Mutating a nanobody against a bacterial nuclease-domain protein

The target is a Phage-Barnase-EndoU-ColicinE5/D-RelE like nuclease 3 domain-containing protein from Alicyclobacillaceae.

Target sequence: MPCKEVFTGHVAIQGEDFRRIQEAADRGQNLWRLSPVRTAQEVGTRHLGFRMNDIYTLVEQYRDADSGLMYAVVRVKHRDCVFLVRLYQPVKQGAGGIWVVQSVVEIT

Starting nanobody, numbered sequentially along the chain: QLQLVESGGGLVQAGGSMRLSCAASRNITNYIMGWHRQAPGKQRELVAKILKLAIYYADSVKGRFTISRDNTKNTVYLQMNSLKVEDTAVYYCAAVDVRTDEEYWGQGTQVTVSS

Backbone model:
Amino acid sequence: MPCKEVFTGHVAIQGEDFRRIQEAADRGQNLWRLSPVRTAQEVGTRHLGFRMNDIYTLVEQYRDADSGLMYAVVRVKHRDCVFLVRLYQPVKQGAGGIWVVQSVVEIT
Amino acid sequence: QLQLVESGGGLVQAGGSMRLSCAASRNITNYIMGWHRQAPGKQRELVAKILKLAIYYADSVKGRFTISRDNTKNTVYLQMNSLKVEDTAVYYCAAVDVRTDEEYWGQGTQVTVSS
């Protein structure tokens, strides 16, 4: 039985201004945004129906040749269900860049 | 027990606009709220959904439809612009409790887009 309580599909978070979020991170604010796993957990628990005690694991990180953007895939085990959370860096690429959630799919 | 009541449907000409409302019987903060539609002879399809600040749209409605919520009124809205004849369907409000996975549905409101 699917975990209907988890928000799946392409994710857009209302009110996100990526440039301003990046500027805040550059000033040392909300540094969890610099980690794809931490971002998946914080956004997931705030907006996507995941739980703090779910299991979050980075399974892939790569640069997309066509866009030049960095991507990451975080696997989330939530109850009996498994999800893949895809994230990317919309402003800066690499260690100083913020991560944002692009999509969530269930693979169970 | 969450009750959902849709309103705002009716007849509209192609290219027109319409706003649907879904009134919930209690606070909706921790629910995935969604709009689905079912055209005659077709399967019910997800149109849009919202949880907190996360929003999703089906490709067929992106750029034309907007989902929003007002937690103080326990209400979710679907603003439909640039309506097409193929948007004709019964529109259902749905909710999924993120804590329990219980699912709730309204009885639907008819939207008819004439050419």
């Amino acid at each position: 039985m699917p975990c209907k309580e988890v928000f799946t599909g392409h994710v857009a978070i209302q009110g996100e201004d990526f440039r301003r979020i990046q500027e805040a991170a550059d000033r040392g604010q909300n540094l969890w945004r610099l980690s794809p796993v931490r971002t998946a957990q914080e956004v997931g628990t705030r907006h996507l129906g995941f739980r703090m005690n779910d299991i979050y694991t980075l399974v892939e990180q790569y640069r997309d040749a066509d866009s030049g953007l960095m991507y990451a895939v975080v696997r989330v085990k939530h109850r009996d269900c498994v999800f893949l959370v895809r994230l990317y860096q919309p402003v800066k690429q690499g260690a100083g860049g913020i991560w944002v959630v692009q999509s969530v799919v269930e693979i169970t | 027990q969450l009750q959902l009541v849709e309103s705002g449907g009716g007849l509209v000409q192609a290219g027109g606009s319409m706003r649907l409302s879904c009134a919930a019987s209690r606070n909706i903060t921790n629910y995935i709220m969604g709009w689905h539609r079912q055209a005659p002879g077709k399967q019910r399809e997800l149109v849009a959904k919202i949880l907190k600040l996360a929003i999703y749209y089906a490709d067929s409605v992106k750029g034309r439809f907007t989902i929003s919520r007002d937690n103080t009124k326990n209400t979710v809205y679907l603003q439909m612009n640039s309506l097409k004849v193929e948007d004709t369907a019964v529109y259902y409000c749905a909710a999924v409790d993120v804590r329990t996975d219980e699912e709730y549905w309204g009885q639907g409101t008819q939207v008819t887009v004439s050419s």

Every structure and binding outcome here is computed rather than measured.

The first mutant changes binder valine 96, in CDR3, to tyrosine. Its predicted affinity declines sharply from that of the starting design, which serves as the reference until a mutant improves on it. Val96 rests against target Lys4, whereas the tyrosine mutant cannot be placed reliably on the target. A large aromatic ring may not fit where the short, branched valine sits.

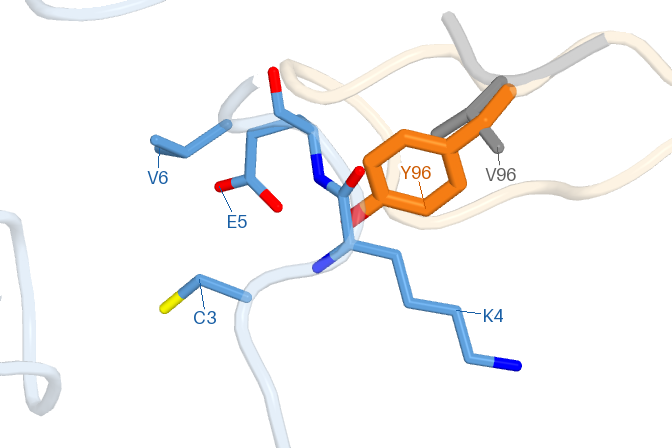
Valine 96 to tyrosine, laid onto the earlier design's pose, with the old side chain in gray, the new one in orange and target Cys3, Lys4, Glu5 and Val6 in blue. Here and below, any dashes link polar atoms that lie close in one sampled model; a bond that most other predictions lack is treated as absent in the text.

The second mutant changes valine 96 to tryptophan. Next to the reference, it is predicted to bind worse, though the loss is smaller than with tyrosine. No dependable model shows what becomes of the contact with target Lys4. Both results suggest that aromatic rings suit this site poorly, but size alone cannot explain them, since tryptophan is the larger. Val96 stays.

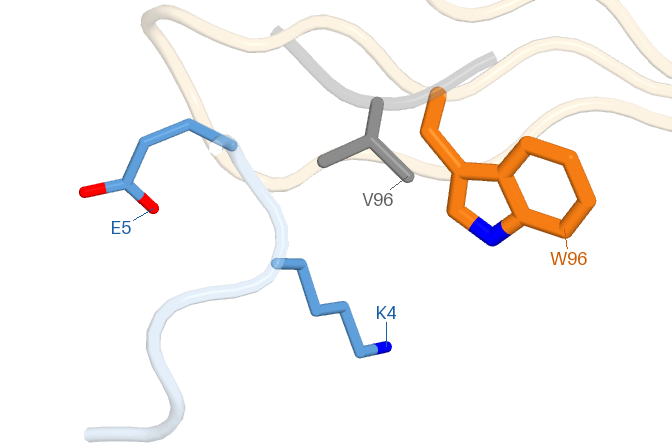
Valine 96 to tryptophan, with target Lys4 and Glu5.

In CDR2, leucine 51 is changed to phenylalanine. What this does is greatly reduce predicted binding. Leu51 nestles against target Phe7, His47 and Leu48, bridging a loop and a helix through a largely nonpolar patch. Phenylalanine is also hydrophobic, yet the mutant has no well-defined binding position, so the patch may select for shape as well as greasiness.

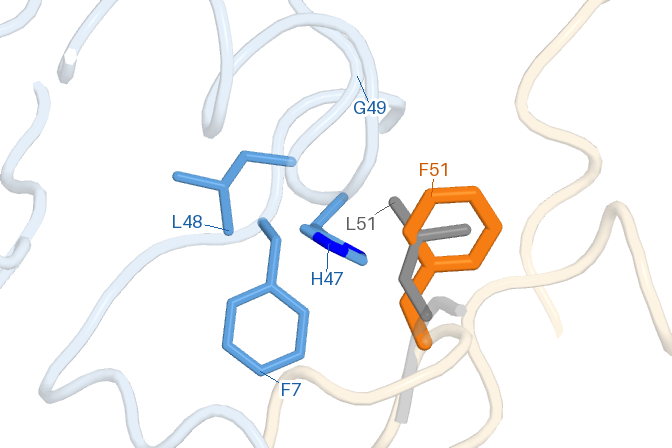
Leucine 51 to phenylalanine, with target Phe7, His47, Leu48 and Gly49.

A double mutant combines leucine 53 to alanine, in CDR2, with aspartate 101 to serine, in CDR3. Relative to the reference, the pair makes the modelled interaction stronger. Ala53 gives up leucine's packing against target Ile13 and Gln14, but keeps the main-chain hydrogen bond with Gln14 and the contact with target His47. Asp101 holds a negative charge close to target Glu5, whereas Ser101 hydrogen bonds to that glutamate. Relief of repulsion is a plausible cause, although neither mutation is tested alone. This mutant becomes the reference.

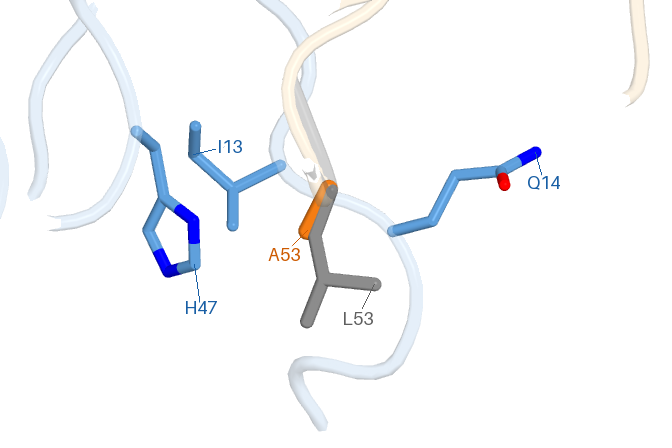
Leucine 53 to alanine, with target Ile13, Gln14 and His47.

For the mutant that changes alanine 54 to leucine, predicted affinity falls steeply. In the reference, the methyl group of this CDR2 residue lies against target Phe7 and His47. With leucine, no trustworthy arrangement of the complex emerges. The likely reading is that the space between these rings has room for little more than a methyl group, and Ala54 is retained.

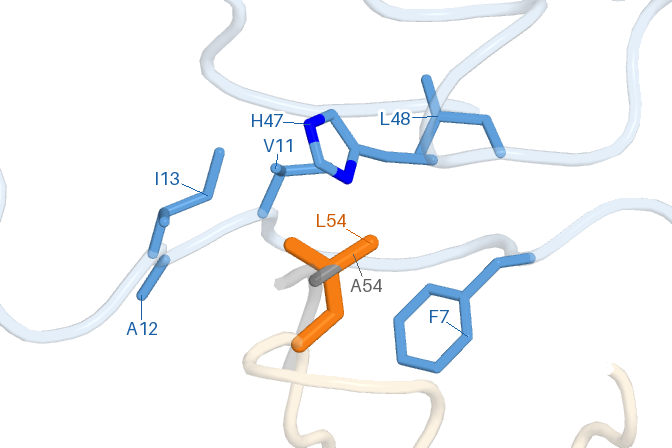
Alanine 54 to leucine, with target Phe7, Val11, Ala12, Ile13, His47 and Leu48.

The next mutant pairs leucine 51 to isoleucine with lysine 52 to tyrosine. Compared with the reference, it is expected to bind far worse. Both original residues touch target His47, and Leu51 also reaches target Phe7 and Leu48. The mutant's placement is too uncertain to define new contacts, and either mutation, or both, could be responsible. Neither is kept.

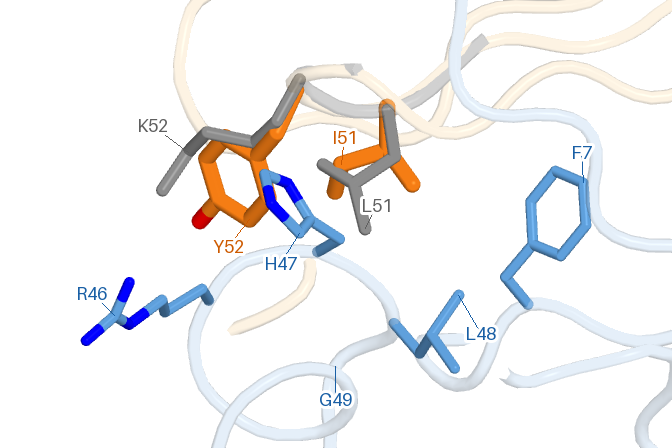
Leucine 51 to isoleucine and lysine 52 to tyrosine, with target Phe7, Arg46, His47 and Leu48.

Leucine 51 to serine is then combined with glutamate 103 to glutamine. The effect is to reduce computed binding severely. Serine is too small and polar to reproduce leucine's nonpolar contacts, and neutral glutamine cannot form the salt bridge that Glu103, in CDR3, makes with target Lys4. Either loss could matter, but the mutant yields no reliable complex to inspect. The reference stands.

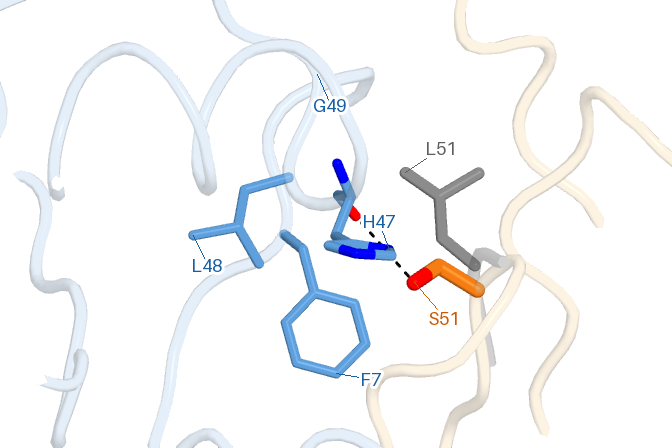
Leucine 51 to serine, with target Phe7, His47, Leu48 and Gly49.

Relative to the reference, changing alanine 54 to methionine makes the predicted interaction much weaker. Methionine is unbranched and more flexible than leucine, yet it too leaves the binding geometry unresolved. Two larger side chains have now fared badly here, supporting the inference that alanine already fills the available space beside target Phe7 and His47.

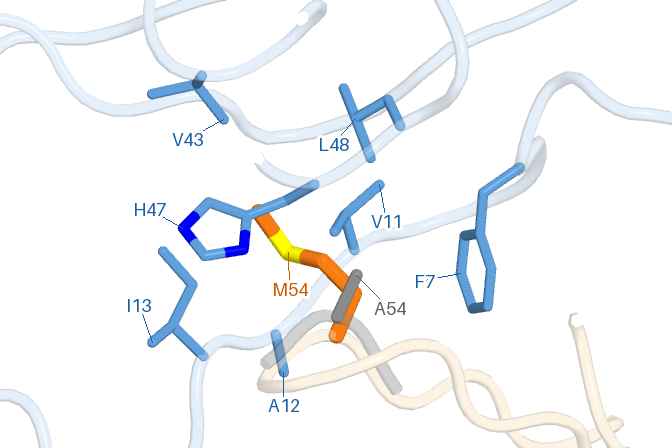
Alanine 54 to methionine, with target Phe7, Val11, Ile13, Val43, His47 and Leu48.

When leucine 51 is changed to methionine, the computed affinity drops a long way. This exchange is often mild, because the two side chains are similar in volume and both are nonpolar. Here the nanobody no longer docks convincingly. Leucine's forked tip may meet target Phe7, His47 and Leu48 together in a way that a linear chain cannot.

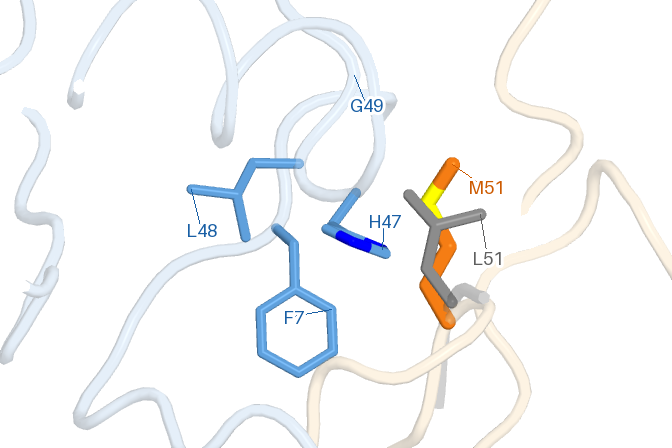
Leucine 51 to methionine, with target Phe7, His47, Leu48 and Gly49.

Leucine 51 to isoleucine now appears on its own. Next to the reference, this mutant is predicted to bind far worse, so isoleucine is damaging even without tyrosine at position 52. It has the same atoms as leucine but branches closer to the backbone. Its contacts cannot be assigned with confidence, but the results at position 51 all fit a need for leucine's particular shape against target Phe7, His47 and Leu48. Leu51 stays.

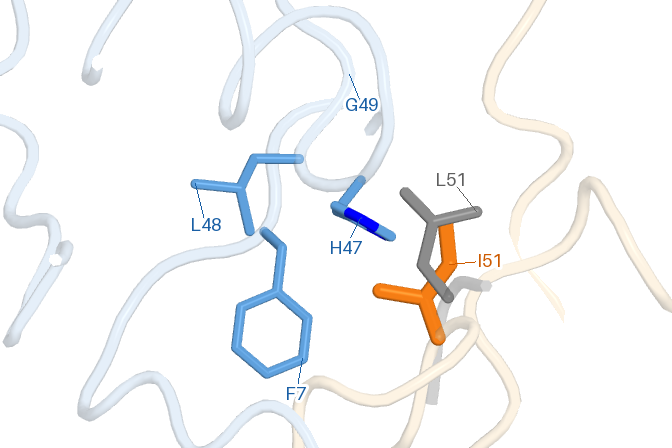
Leucine 51 to isoleucine, with target Phe7, His47, Leu48 and Gly49.

In CDR1, isoleucine 32 is changed to asparagine. What this does is boost predicted binding. Ile32 leans on target Glu5 and Phe7, whereas Asn32 hydrogen bonds to the backbone of Glu5. Elsewhere, binder Ser101 gains a hydrogen bond to target Arg79, and binder Ala54 loses its contact with target His47. Loops often leave backbone groups free to pair with an amide side chain, and the new polar contacts may outweigh the lost packing. Asn32 enters the reference.

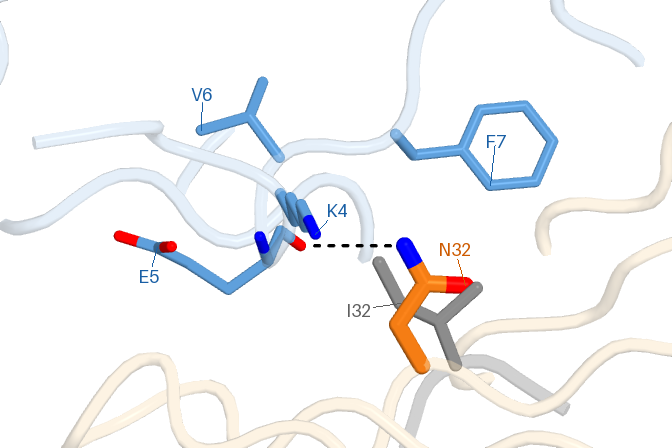
Isoleucine 32 to asparagine, with target Lys4, Glu5, Val6 and Phe7.

Another mutant joins isoleucine 50 to methionine, in CDR2, with valine 98 to glutamine, in CDR3. Together they make the modelled interaction much weaker than that of the reference. Residue 50 only grazes target Phe7 in either form. Val98 brushes target Glu5, Gly49 and Arg51, while Gln98 settles against Gly49. Binder Ala54 regains its contact with target His47, but Asn32 loses its hydrogen bond to the target backbone. These modest shifts do not readily explain so large a decline. Both mutations are discarded.

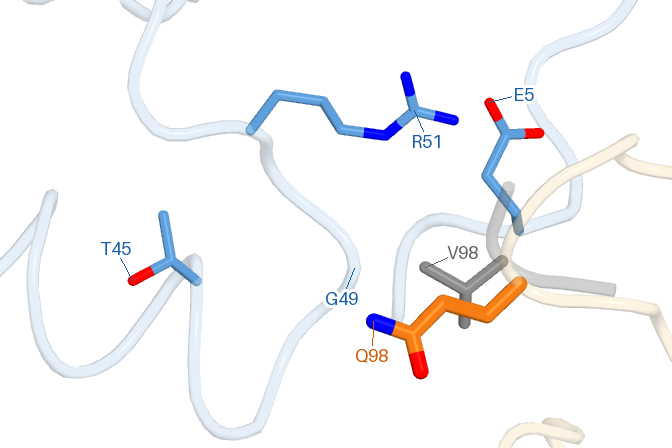
Valine 98 to glutamine, with target Glu5, Thr45, Gly49 and Arg51.

For lysine 49 to threonine, in CDR2, predicted affinity declines markedly. Lys49 does two jobs, lying along target Phe7 and hydrogen bonding to both the backbone and the side chain of target Thr8. The mutant has no clear position on the target. Threonine can also form hydrogen bonds, but it is probably too short to reach the same partners, and Lys49 remains.

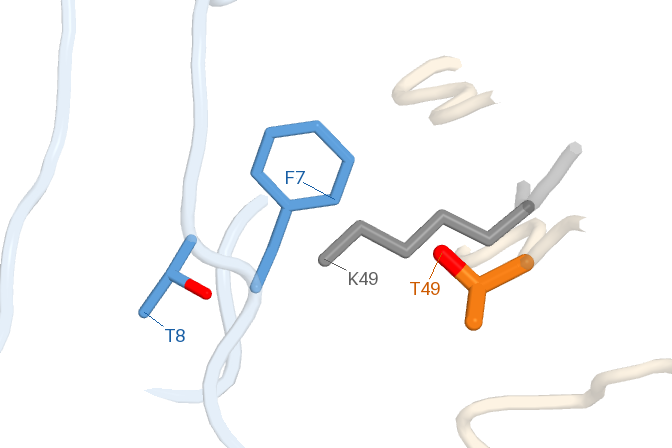
Lysine 49 to threonine, with target Phe7 and Thr8.

Further along CDR2, isoleucine 55 is changed to phenylalanine. Compared with the reference, this mutant is expected to bind better. Both residues form a main-chain hydrogen bond with target Ala12. Isoleucine's side chain meets only target Gln14, while the phenyl ring spreads across target Ala12, Ile13 and Gln14. Covering more of this loop while preserving the backbone pairing probably accounts for the gain. Phe55 is carried forward.

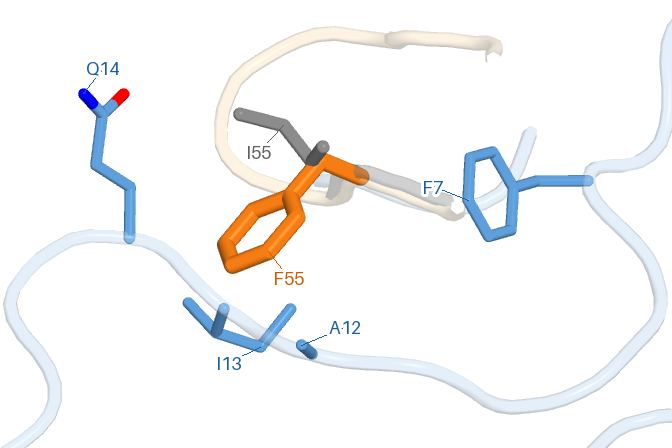
Isoleucine 55 to phenylalanine, with target Phe7, Ala12, Ile13 and Gln14.

Relative to this new reference, alanine 53 to histidine makes the predicted interaction far weaker. Ala53 sits against target His47, and its backbone hydrogen bonds to both His47 and the main chain of target Gln14. The mutant gives no credible bound structure. Bulk alone is an incomplete explanation, because leucine is accommodated here in the starting design. The rigid, polar imidazole ring may instead disturb the close approach of the backbone. Ala53 stays.

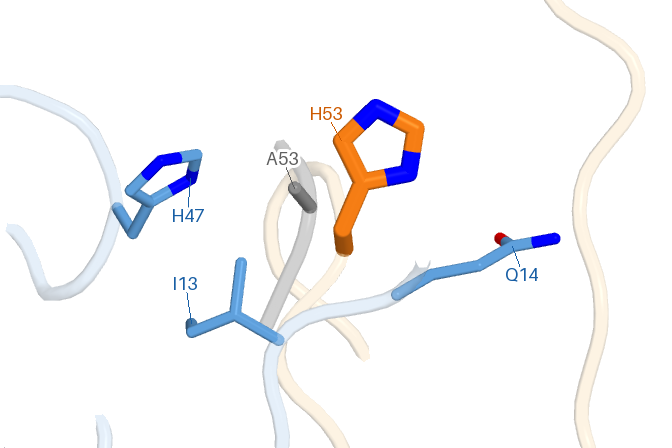
Alanine 53 to histidine, with target Ile13, Gln14 and His47.

The next mutant returns asparagine 32 to isoleucine and changes arginine 99, in CDR3, to aspartate. The net effect is to boost computed binding. Ile32 trades the hydrogen bond for renewed packing against target Glu5 and Phe7. Arg99 hydrogen bonds through its backbone to target Arg51, a residue of like charge. Asp99 forms a salt bridge with that arginine, and its backbone bonds to target Arg79. Since asparagine was earlier preferred at position 32, the charge reversal is the likelier source of the gain, but no mutant isolates it. Both mutations pass into the reference.

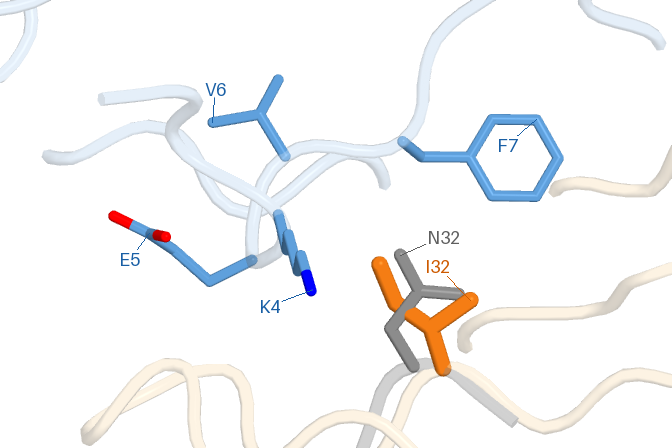
Asparagine 32 to isoleucine, with target Lys4, Glu5, Val6 and Phe7.

For valine 98 to proline, the predicted affinity improves. In the reference, Val98 makes only glancing contact with target Glu5, Gly49, Arg51 and Arg79. Pro98 accepts a hydrogen bond from Arg51 through its backbone, recovering a contact seen in the starting design, and binder Glu103 gains packing against target Lys4. Proline restricts backbone rotation and may hold CDR3 in a shape suited to these contacts. The mutation is kept.

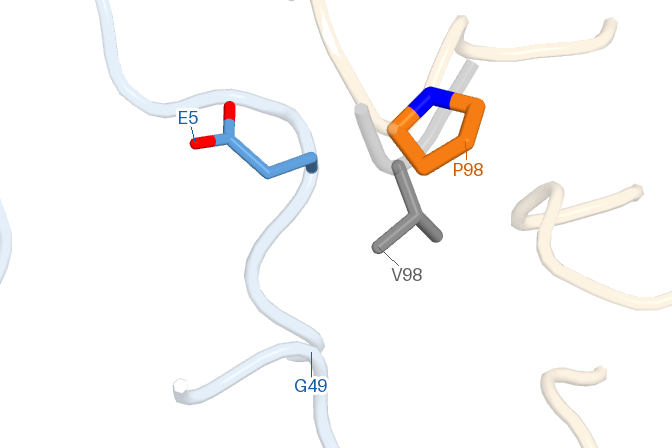
Valine 98 to proline, with target Glu5 and Gly49.

This last mutant is the best design overall, with a confidently modelled interface and far better predicted binding than the start. It differs from the starting nanobody by Ala53, Phe55, Pro98, Asp99 and Ser101.

Final sequence: QLQLVESGGGLVQAGGSMRLSCAASRNITNYIMGWHRQAPGKQRELVAKILKAAFYYADSVKGRFTISRDNTKNTVYLQMNSLKVEDTAVYYCAAVDPDTSEEYWGQGTQVTVSS

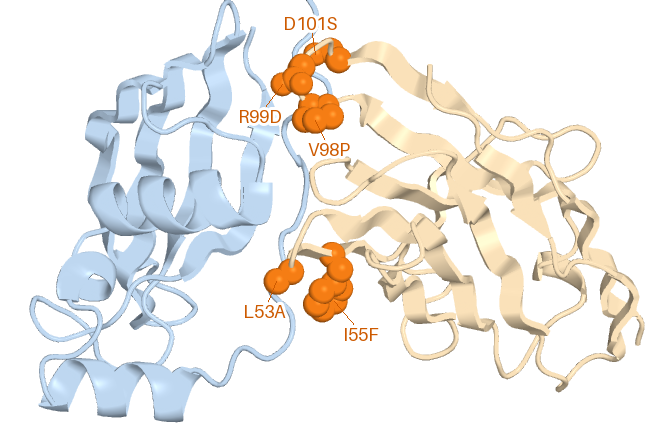
The whole final complex, with the target in pale blue, the binder in pale orange and the side chains that differ from the start as orange spheres.

The predictions favor a binder whose CDR2 fits closely around target Phe7, His47 and Leu48. On the binder, this means leucine at position 51, a small alanine at 54, and a long lysine at 49 that also reaches target Thr8. Binder Lys52 and Tyr56 add contacts to the patch, though neither is varied alone. Along target Ala12 to Gln14, the favored arrangement is backbone pairing through binder positions 53 and 55, with alanine at the first and a broad aromatic ring at the second. Position 32 in CDR1 can contribute through either nonpolar packing or a hydrogen bond.

In CDR3, the predictions favor side chains that complement the target's charges: Glu103 opposite target Lys4, Asp99 opposite target Arg51, and neutral Ser101 beside target Glu5, although the evidence for each comes from a double mutant. They also favor a compact valine at binder position 96 and proline at 98. The changes to avoid in the binder are large aromatics at 96, histidine at 53, longer side chains at 54, a short one at 49, and even conservative replacements of Leu51.